Side-chain swaps in a nanobody against a Natrialbaceae ester cyclase

The target is an ester cyclase from Natrialbaceae, and the sequence used may be one domain of the protein. The site combines helices, strands and loops, with nonpolar side chains lying beside acidic ones.

Target sequence: MITTPEENKEIVRKFPEEVISEQNIDLIDEIATEDVIDHHDTFGKTQGREALKETTEYLYEAFSGPSATVKDVVAESNRVAIRWSSRGIHEGEFMGFEPTGKAYVIEVTMFARMKDGKIAERWVLSDTLGMLQQFGVIEQPNS

Starting nanobody (VHH, 113 residues): DVQLQASGGGSVQAGGSLRLSCVASQNISEFYIVGWYRQVPGSQRERVALIISDELFYAGSVEGRFTISRDNAKNSIYLQMNNLKPEDSAVYYCRAAGLHEYWGQGTQVTVSS

Backbone model:
């Protein structure tokens, strides 16, 4: 099944808008292939929907009030690039740091390869270091 | 399950140097955060030096004196400690953290004046 670039944009937007902002974990089964490959700067490379759900649920546990606002989305052929702003409150353990109760705002980018109307592979850069700095759990780098 | 084995501690005079090593049983490149913490009896563990996404972070008390590094091919992280002071005496623990968190067993550093 081949989806248009516009259809692909709408599918990919569901990750920040519904999986993240509405905590709709089951939507991953609809928008990602069974063997989805995830290249995440924070979690490394994982494979499969269950791994993607595990890393996503980790974020649900660490943060409350998640809100992702899509800033831009472009698509061509079977590729989608999307940029969003993520906000929330640090209320659970994250990367071995105890909750601080502090808010964060970061930029996230994702590049997705589509197959059969689903995300087959994605590359995610999130500003996790910036988030840790906003929590005050690490010092600002000197260089 | 990941196991971390810390070594290289010992006794040294103030102004001296030590090099700590921590060997992981699995690929340390998979962890977002690796680093060293230290603890004196009766106190909480405190951060000493971290590598986070290839960036280096040091506690203010050790900056300029300690250097953290890693060798992914050897599944090892290191802490070069120079110009040691008596207040650096502690048990030093290596750590690897990502989706899951692991600690080494610790290695004692004792600096005499």
């Amino acid at each position: 099944m081949i989806t248009t670039p516009e259809e692909n944009k709408e599918i990919v937007r569901k990750f920040p808008e519904e999986v993240i902002s509405e905590q709709n974990i089951d939507l991953i089964d609809e928008i990602a292939t069974e063997d989805v490959i995830d290249h995440h700067d924070t979690f490394g490379k994982t494979q499969g929907r269950e791994a993607l759900k595990e890393t996503t649920e980790y974020l649900y546990e660490a943060f409350s009030g998640p809100s992702a606002t899509v800033k831009d989305v472009v698509a061509e052929s079977n590729r989608v690039a999307i940029r969003w702003s993520s906000r929330g409150i640090h209320e659970g353990e994250f990367m071995g740091f105890e909750p601080t109760g502090k808010a964060y705002v970061i930029e996230v980018t994702m590049f997705a390869r589509m197959k059969d109307g689903k995300i087959a592979e994605r590359w995610v850069l999130s500003d996790t270091l910036g988030m840790l700095q906003q929590f005050g759990v690490i010092e600002q780098p000197n260089s | 399950d990941v196991q971390l084995q810390a070594s290289g501690g010992g006794s040294v005079q103030a102004g001296g140097s030590l090099r700590l090593s921590c060997v992981a049983s699995q690929n340390i490149s998979e962890f977002y955060i690796v680093g060293w913490y230290r603890q004196v009896p009766g106190s909480q563990r405190e951060r000493v030096a971290l590598i986070i996404s290839d960036e280096l972070f040091y506690a203010g008390s050790v900056e300029g004196r300690f250097t953290i590094s890693r060798d992914n091919a050897k599944n090892s992280i290191y802490l070069q400690m120079n110009n040691l002071k008596p207040e650096d005496s502690a048990v030093y623990y290596c750590r690897a953290a990502g989706l899951h968190e692991y600690w080494g067993q610790g290695t004692q550093v004792t600096v005499s004046s």

Numbering runs sequentially along each chain and follows no antibody scheme. All structures and changes in binding reported here are computed, not measured. Each variant is built on the best design so far, called the baseline, and compared with it.

The first variant combines E30Q in CDR1 with L99M in CDR3, and predicted affinity goes up. Binder L99 lies against target E54 and Y58, and the longer, more flexible methionine also reaches F43 and T55. Binder Q30 grazes target F43, where E30 had no steady contact, while binder I52 loses target L132. The wider packing of methionine is a plausible cause, but neither swap is tested alone. Both enter the baseline.

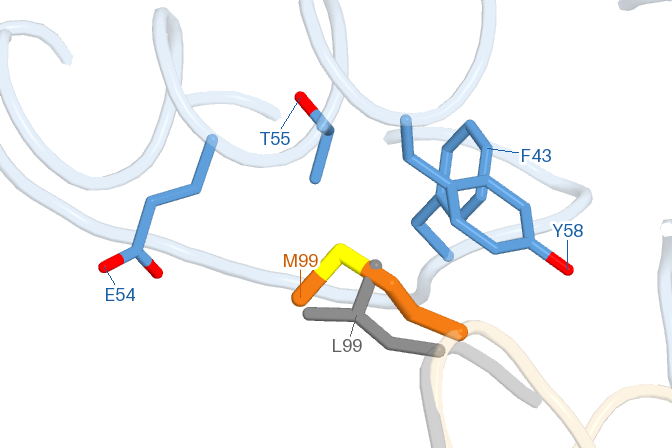
L99M is shown with target F43, E54, T55 and Y58, with the old side chain gray, the new one orange and target residues blue. Each close-up shows one of several predicted models, with close polar atoms joined by dashes; the description keeps to bonds found in a majority of the models.

With F57L in CDR2, the predicted affinity of the binder for the target falls. The phenylalanine ring covers target L129, I138 and P141, whereas leucine retains only I138. The smaller side chain appears unable to span this nonpolar patch, and the baseline keeps F57.

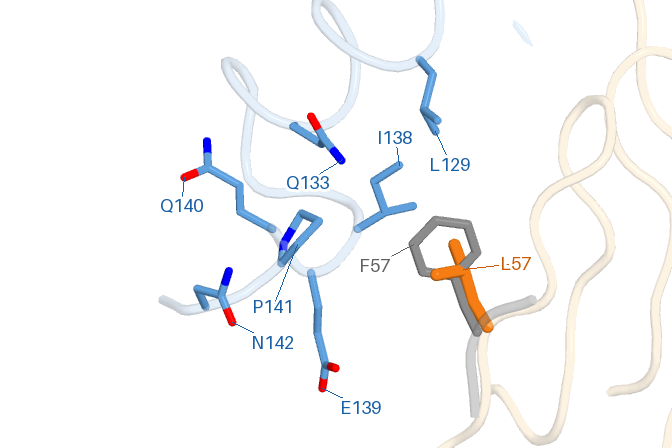
F57L is shown with target L129, I138 and P141.

Y32L in CDR1 together with F57Q is likely a large setback for predicted binding. In the baseline, binder Y32 rests against target T42, M95 and T128 and forms a hydrogen bond to the L129 backbone. The variant removes aromatic rings from both CDR1 and CDR2 and yields no reliable model of the complex. The loss cannot be divided between the swaps, and neither is kept.

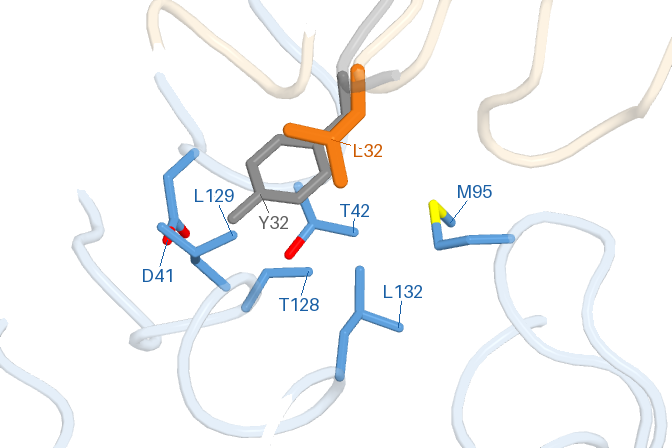
Y32L is shown with target T42, M95, T128 and L129.

For Y32L paired with G98T in CDR3, predicted affinity is sharply down. Binder G98 only brushes target Y58 and M95 in the baseline, and threonine adds bulk and limits backbone freedom there. The binder again cannot be placed with confidence. Y32L is common to this variant and the previous one, which casts suspicion on it without clearing G98T.

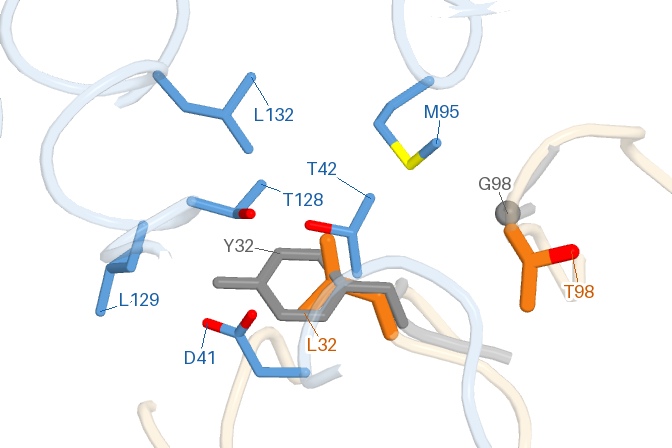
The Y32L and G98T variant is shown near target T42, M95, T128 and L129.

With I33H in CDR1 and L50F in CDR2, modelled affinity falls. Binder H33 keeps the isoleucine's contact with target F97 and adds a hydrogen bond to the M95 backbone. Binder F50 presses on target I138, which L50 hardly reached, and binder I52 shifts from target I138 to F97. However, binder Y32 and framework R47 lose their hydrogen bonds to the backbone of target L129 and V137, respectively. The new contacts seem to come at the expense of established ones, and the pair is dropped.

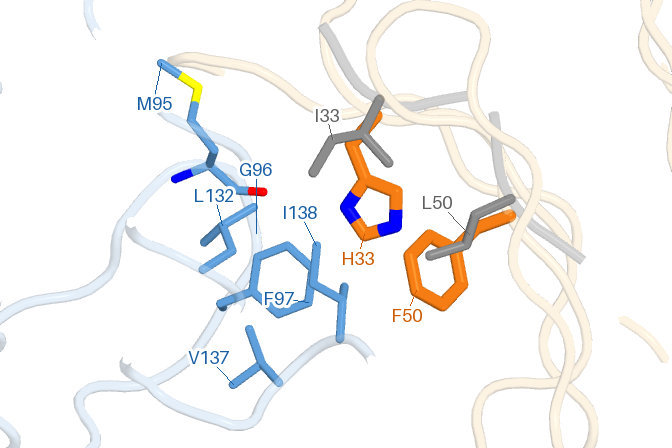
I33H and L50F are shown with target M95, F97 and I138.

F57N with R95F in CDR3 is a predicted setback. Binder N57 trades the ring's nonpolar packing for a hydrogen bond to the backbone of target E139. Binder R95 bonds to the target M95 backbone in the baseline, but its replacement only skims M95 and G96. Binder I33 and A97 gain contact with target M95, and binder E101 with target G96, while binder R47 loses its bond to target V137. The gains apparently do not cover the losses, and the baseline stands.

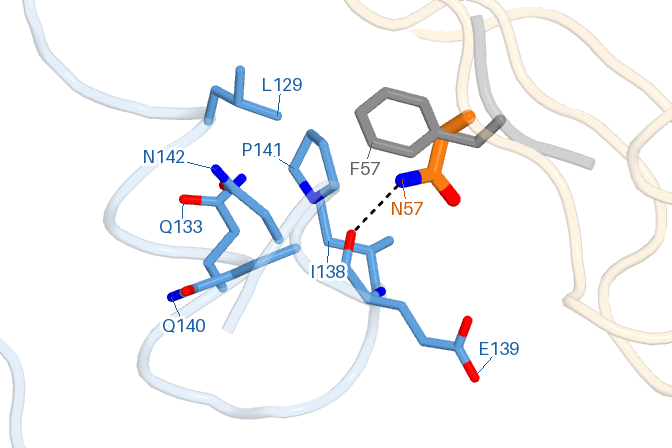
F57N is shown with target L129, I138, E139 and P141.

For Y32S alone, computed affinity is far down. No dependable binding pose emerges. Serine keeps a hydroxyl group, but it is probably too short to reach the target L129 backbone or fill the space among T42, M95 and T128. This variant shows that replacing the tyrosine is enough to cause a large predicted loss.

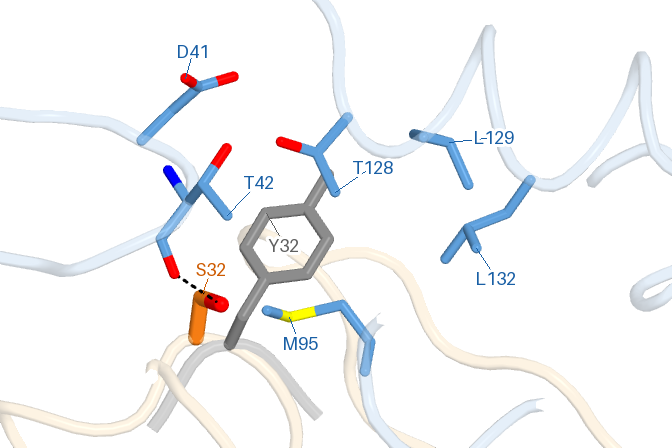
Y32S is shown with target T42, M95, T128 and L129.

With Y32T, predicted affinity also falls steeply. Threonine offers a methyl group beyond serine, yet the placement of the binder remains uncertain. A hydroxyl close to the main chain seems a poor substitute for one held out on an aromatic ring, and Y32 stays.

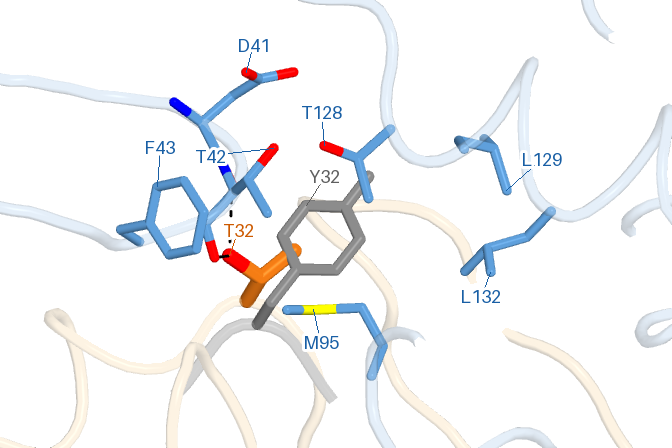
Y32T is shown with target T42, F43, M95, T128 and L129.

M99K is likely a setback for modelled binding. Lysine keeps contact with target F43 and T55 and forms a hydrogen bond to T55, but it loses the methionine's packing against E54 and Y58. No salt bridge to target E54 appears. The position seems better served by an uncharged chain lying along the helix, so M99 is retained.

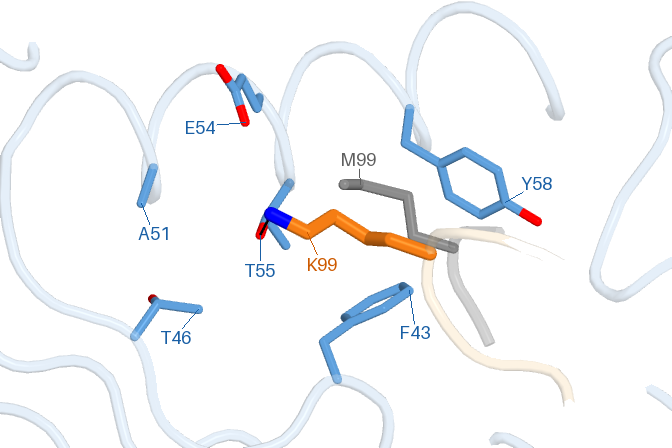
M99K is shown with target F43, E54, T55 and Y58.

For A97T in CDR3, predicted affinity is up. Alanine scarcely reaches target M95, whereas threonine packs against it. Binder F57 loses its contact with target P141, but the net change is favorable, plausibly because the small branched side chain fills a gap beside the methionine. T97 joins Q30 and M99 in the baseline.

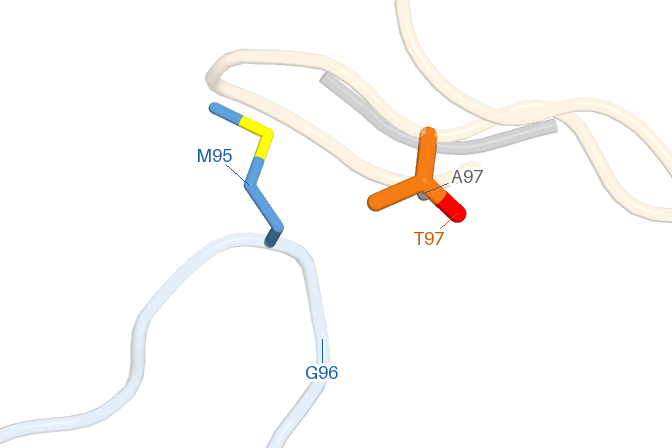
A97T is shown with target M95 and G96.

With Y32N, the expected affinity for the target falls substantially. Asparagine can form hydrogen bonds, but it lacks the length and broad face that tyrosine presents to target T42, M95 and T128. The complex cannot be modelled reliably, and the swap is not kept.

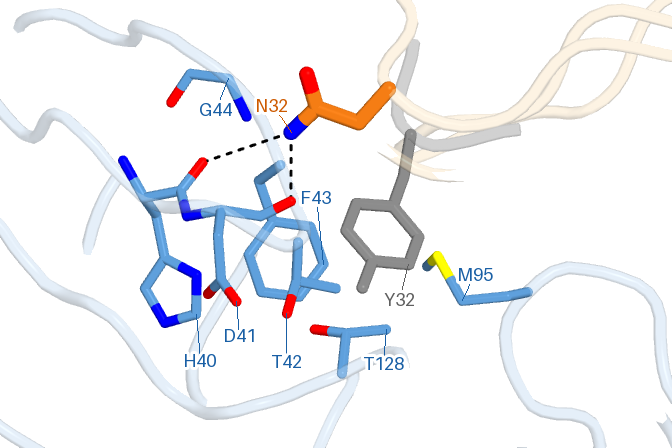
Y32N is shown with target D41, T42, M95 and T128.

F57Y is a predicted setback. Tyrosine meets target L129 and I138 just as phenylalanine does, so the contacts do not explain the result. One possibility is that the added hydroxyl is partly shielded from water without finding a partner. The baseline keeps F57.

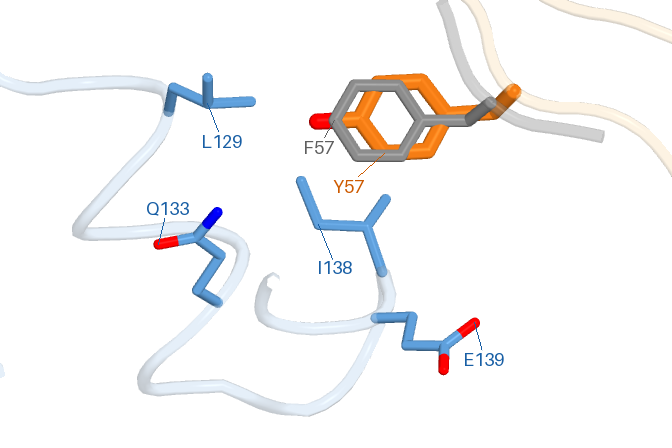
F57Y is shown with target L129, Q133, I138 and E139.

For Y32D, modelled affinity is sharply down. The variant has no trustworthy pose. Aspartate gives up the ring and its reach, as the other short replacements do, and its negative charge may be an added burden near target D41.

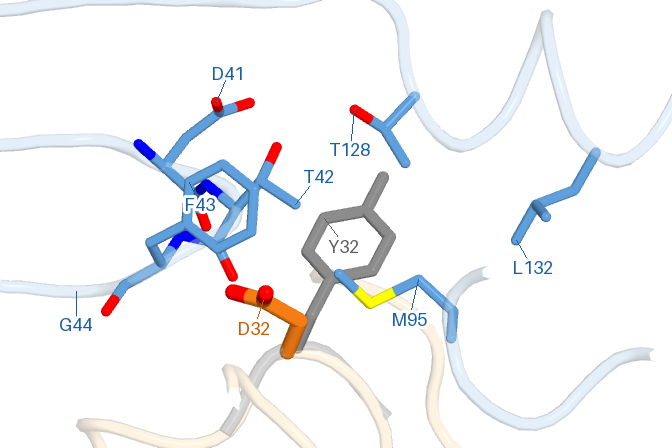
Y32D, laid onto the earlier design's pose, is shown with target D41, T42, M95 and T128.

With F57L, now on the baseline containing T97, predicted affinity falls steeply. Leucine leaves target L129 and I138 and contacts P141 instead, while binder R47 loses its hydrogen bond to target V137. The penalty is larger than for the same swap earlier, perhaps because this time the disturbance extends to the framework contact.

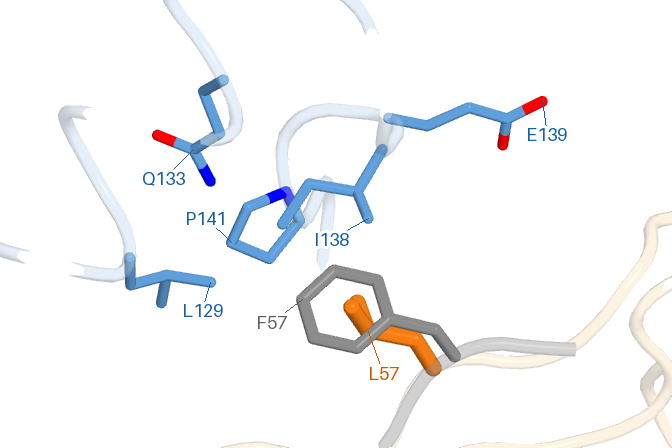
F57L is shown with target L129, I138 and P141.

F57L combined with T97L is likely a major setback for computed binding. No convincing arrangement of the complex is found. Leucine at binder position 97 may be too bulky for the space beside target M95, but F57L alone already carries a large penalty, so the effect of T97L remains unknown. Neither swap is kept.

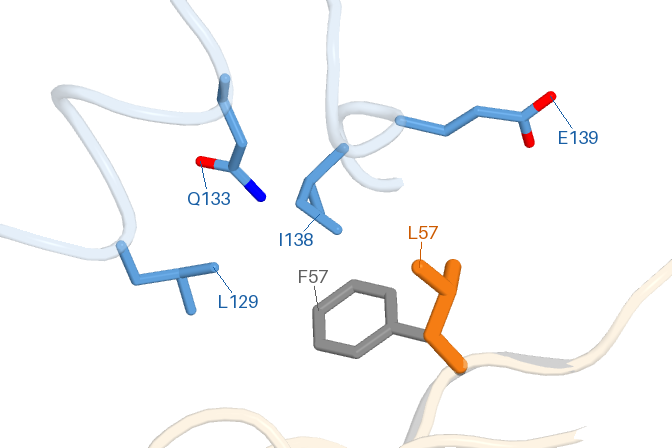
F57L, laid onto the earlier design's pose, is shown with target L129, Q133, I138 and E139.

For F57Y with G98K, predicted affinity is far down. Binder Y57 leaves target L129 and lies against I138, E139 and P141, and binder K98 reaches target F43. Binder I33 and R95 gain contacts with target M95, but binder E55 loses target L129 and binder R47 loses its bond to target V137. The loss exceeds that for F57Y alone, suggesting that lysine in place of glycine shifts the binder unfavorably.

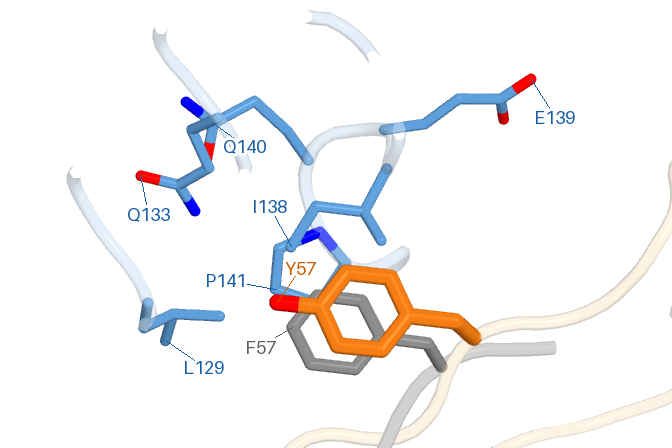
F57Y is shown with target L129, I138, E139 and P141.

With E55Q and F57Y, both in CDR2, modelled affinity falls. Binder Q55 rests on target L129 as the glutamate does, and binder Y57 keeps target L129 and I138, so the contacts offer no explanation. F57Y alone is also unfavorable, and removing the nearby charge does not rescue it. The baseline is unchanged.

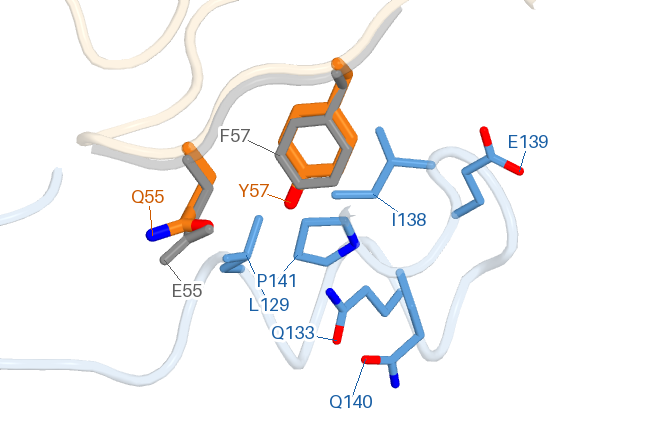
F57Y and E55Q are shown with target L129, Q133, I138 and E139.

Y32K is a large predicted setback. Lysine is long enough to keep contact with target T42, M95 and T128, and it engages D41 through packing, a backbone hydrogen bond and a salt bridge. Binder I33 also gains target M95, and binder F57 regains target P141. The hydrogen bond to the target L129 backbone is absent, however. A flexible, charged chain apparently cannot replace the rigid ring and that bond, even with added contacts.

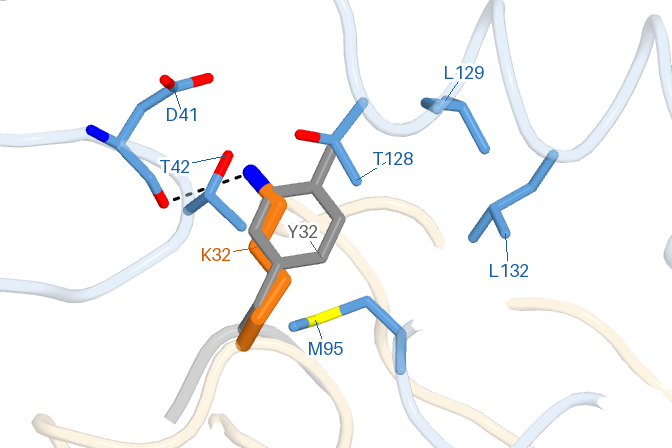
Y32K is shown with target D41, T42, M95, T128 and L129.

The best design overall carries E30Q, A97T and L99M. Its predicted binding is far better than that of the starting nanobody, and its interface is modelled with confidence.

Final sequence: DVQLQASGGGSVQAGGSLRLSCVASQNISQFYIVGWYRQVPGSQRERVALIISDELFYAGSVEGRFTISRDNAKNSIYLQMNNLKPEDSAVYYCRATGMHEYWGQGTQVTVSS

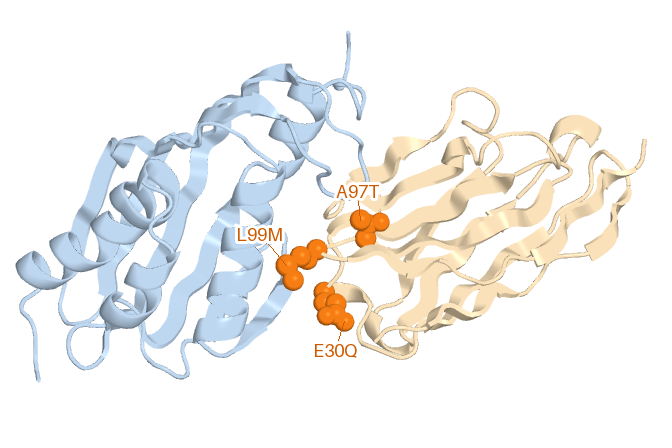
The final complex is shown with the target pale blue, the binder pale orange and the side chains that differ from the start as orange spheres.

Against this target, the predictions most strongly favor tyrosine at binder position 32, packed among target T42, M95 and T128 and bonded to the L129 backbone. They favor phenylalanine at binder position 57, which shares the nonpolar surface of target L129 and I138 with binder I52, while binder E55 also rests on L129. In CDR3, they favor a small branched threonine at position 97 against target M95, and a long, uncharged methionine at position 99 across target F43, E54, T55 and Y58. Binder R47 is never swapped, but every variant seen to lose its hydrogen bond to target V137 fares worse.

The predictions disfavor short or charged replacements for binder Y32, leucine or tyrosine for F57, and lysine for M99. Larger side chains at binder G98 also appear unfavorable, although they are tried only in pairs. Binder E101 remains near the like charge of target E93, with an untested effect. Overall, the models favor closer packing that leaves the aromatic contacts intact over new polar contacts gained at their expense.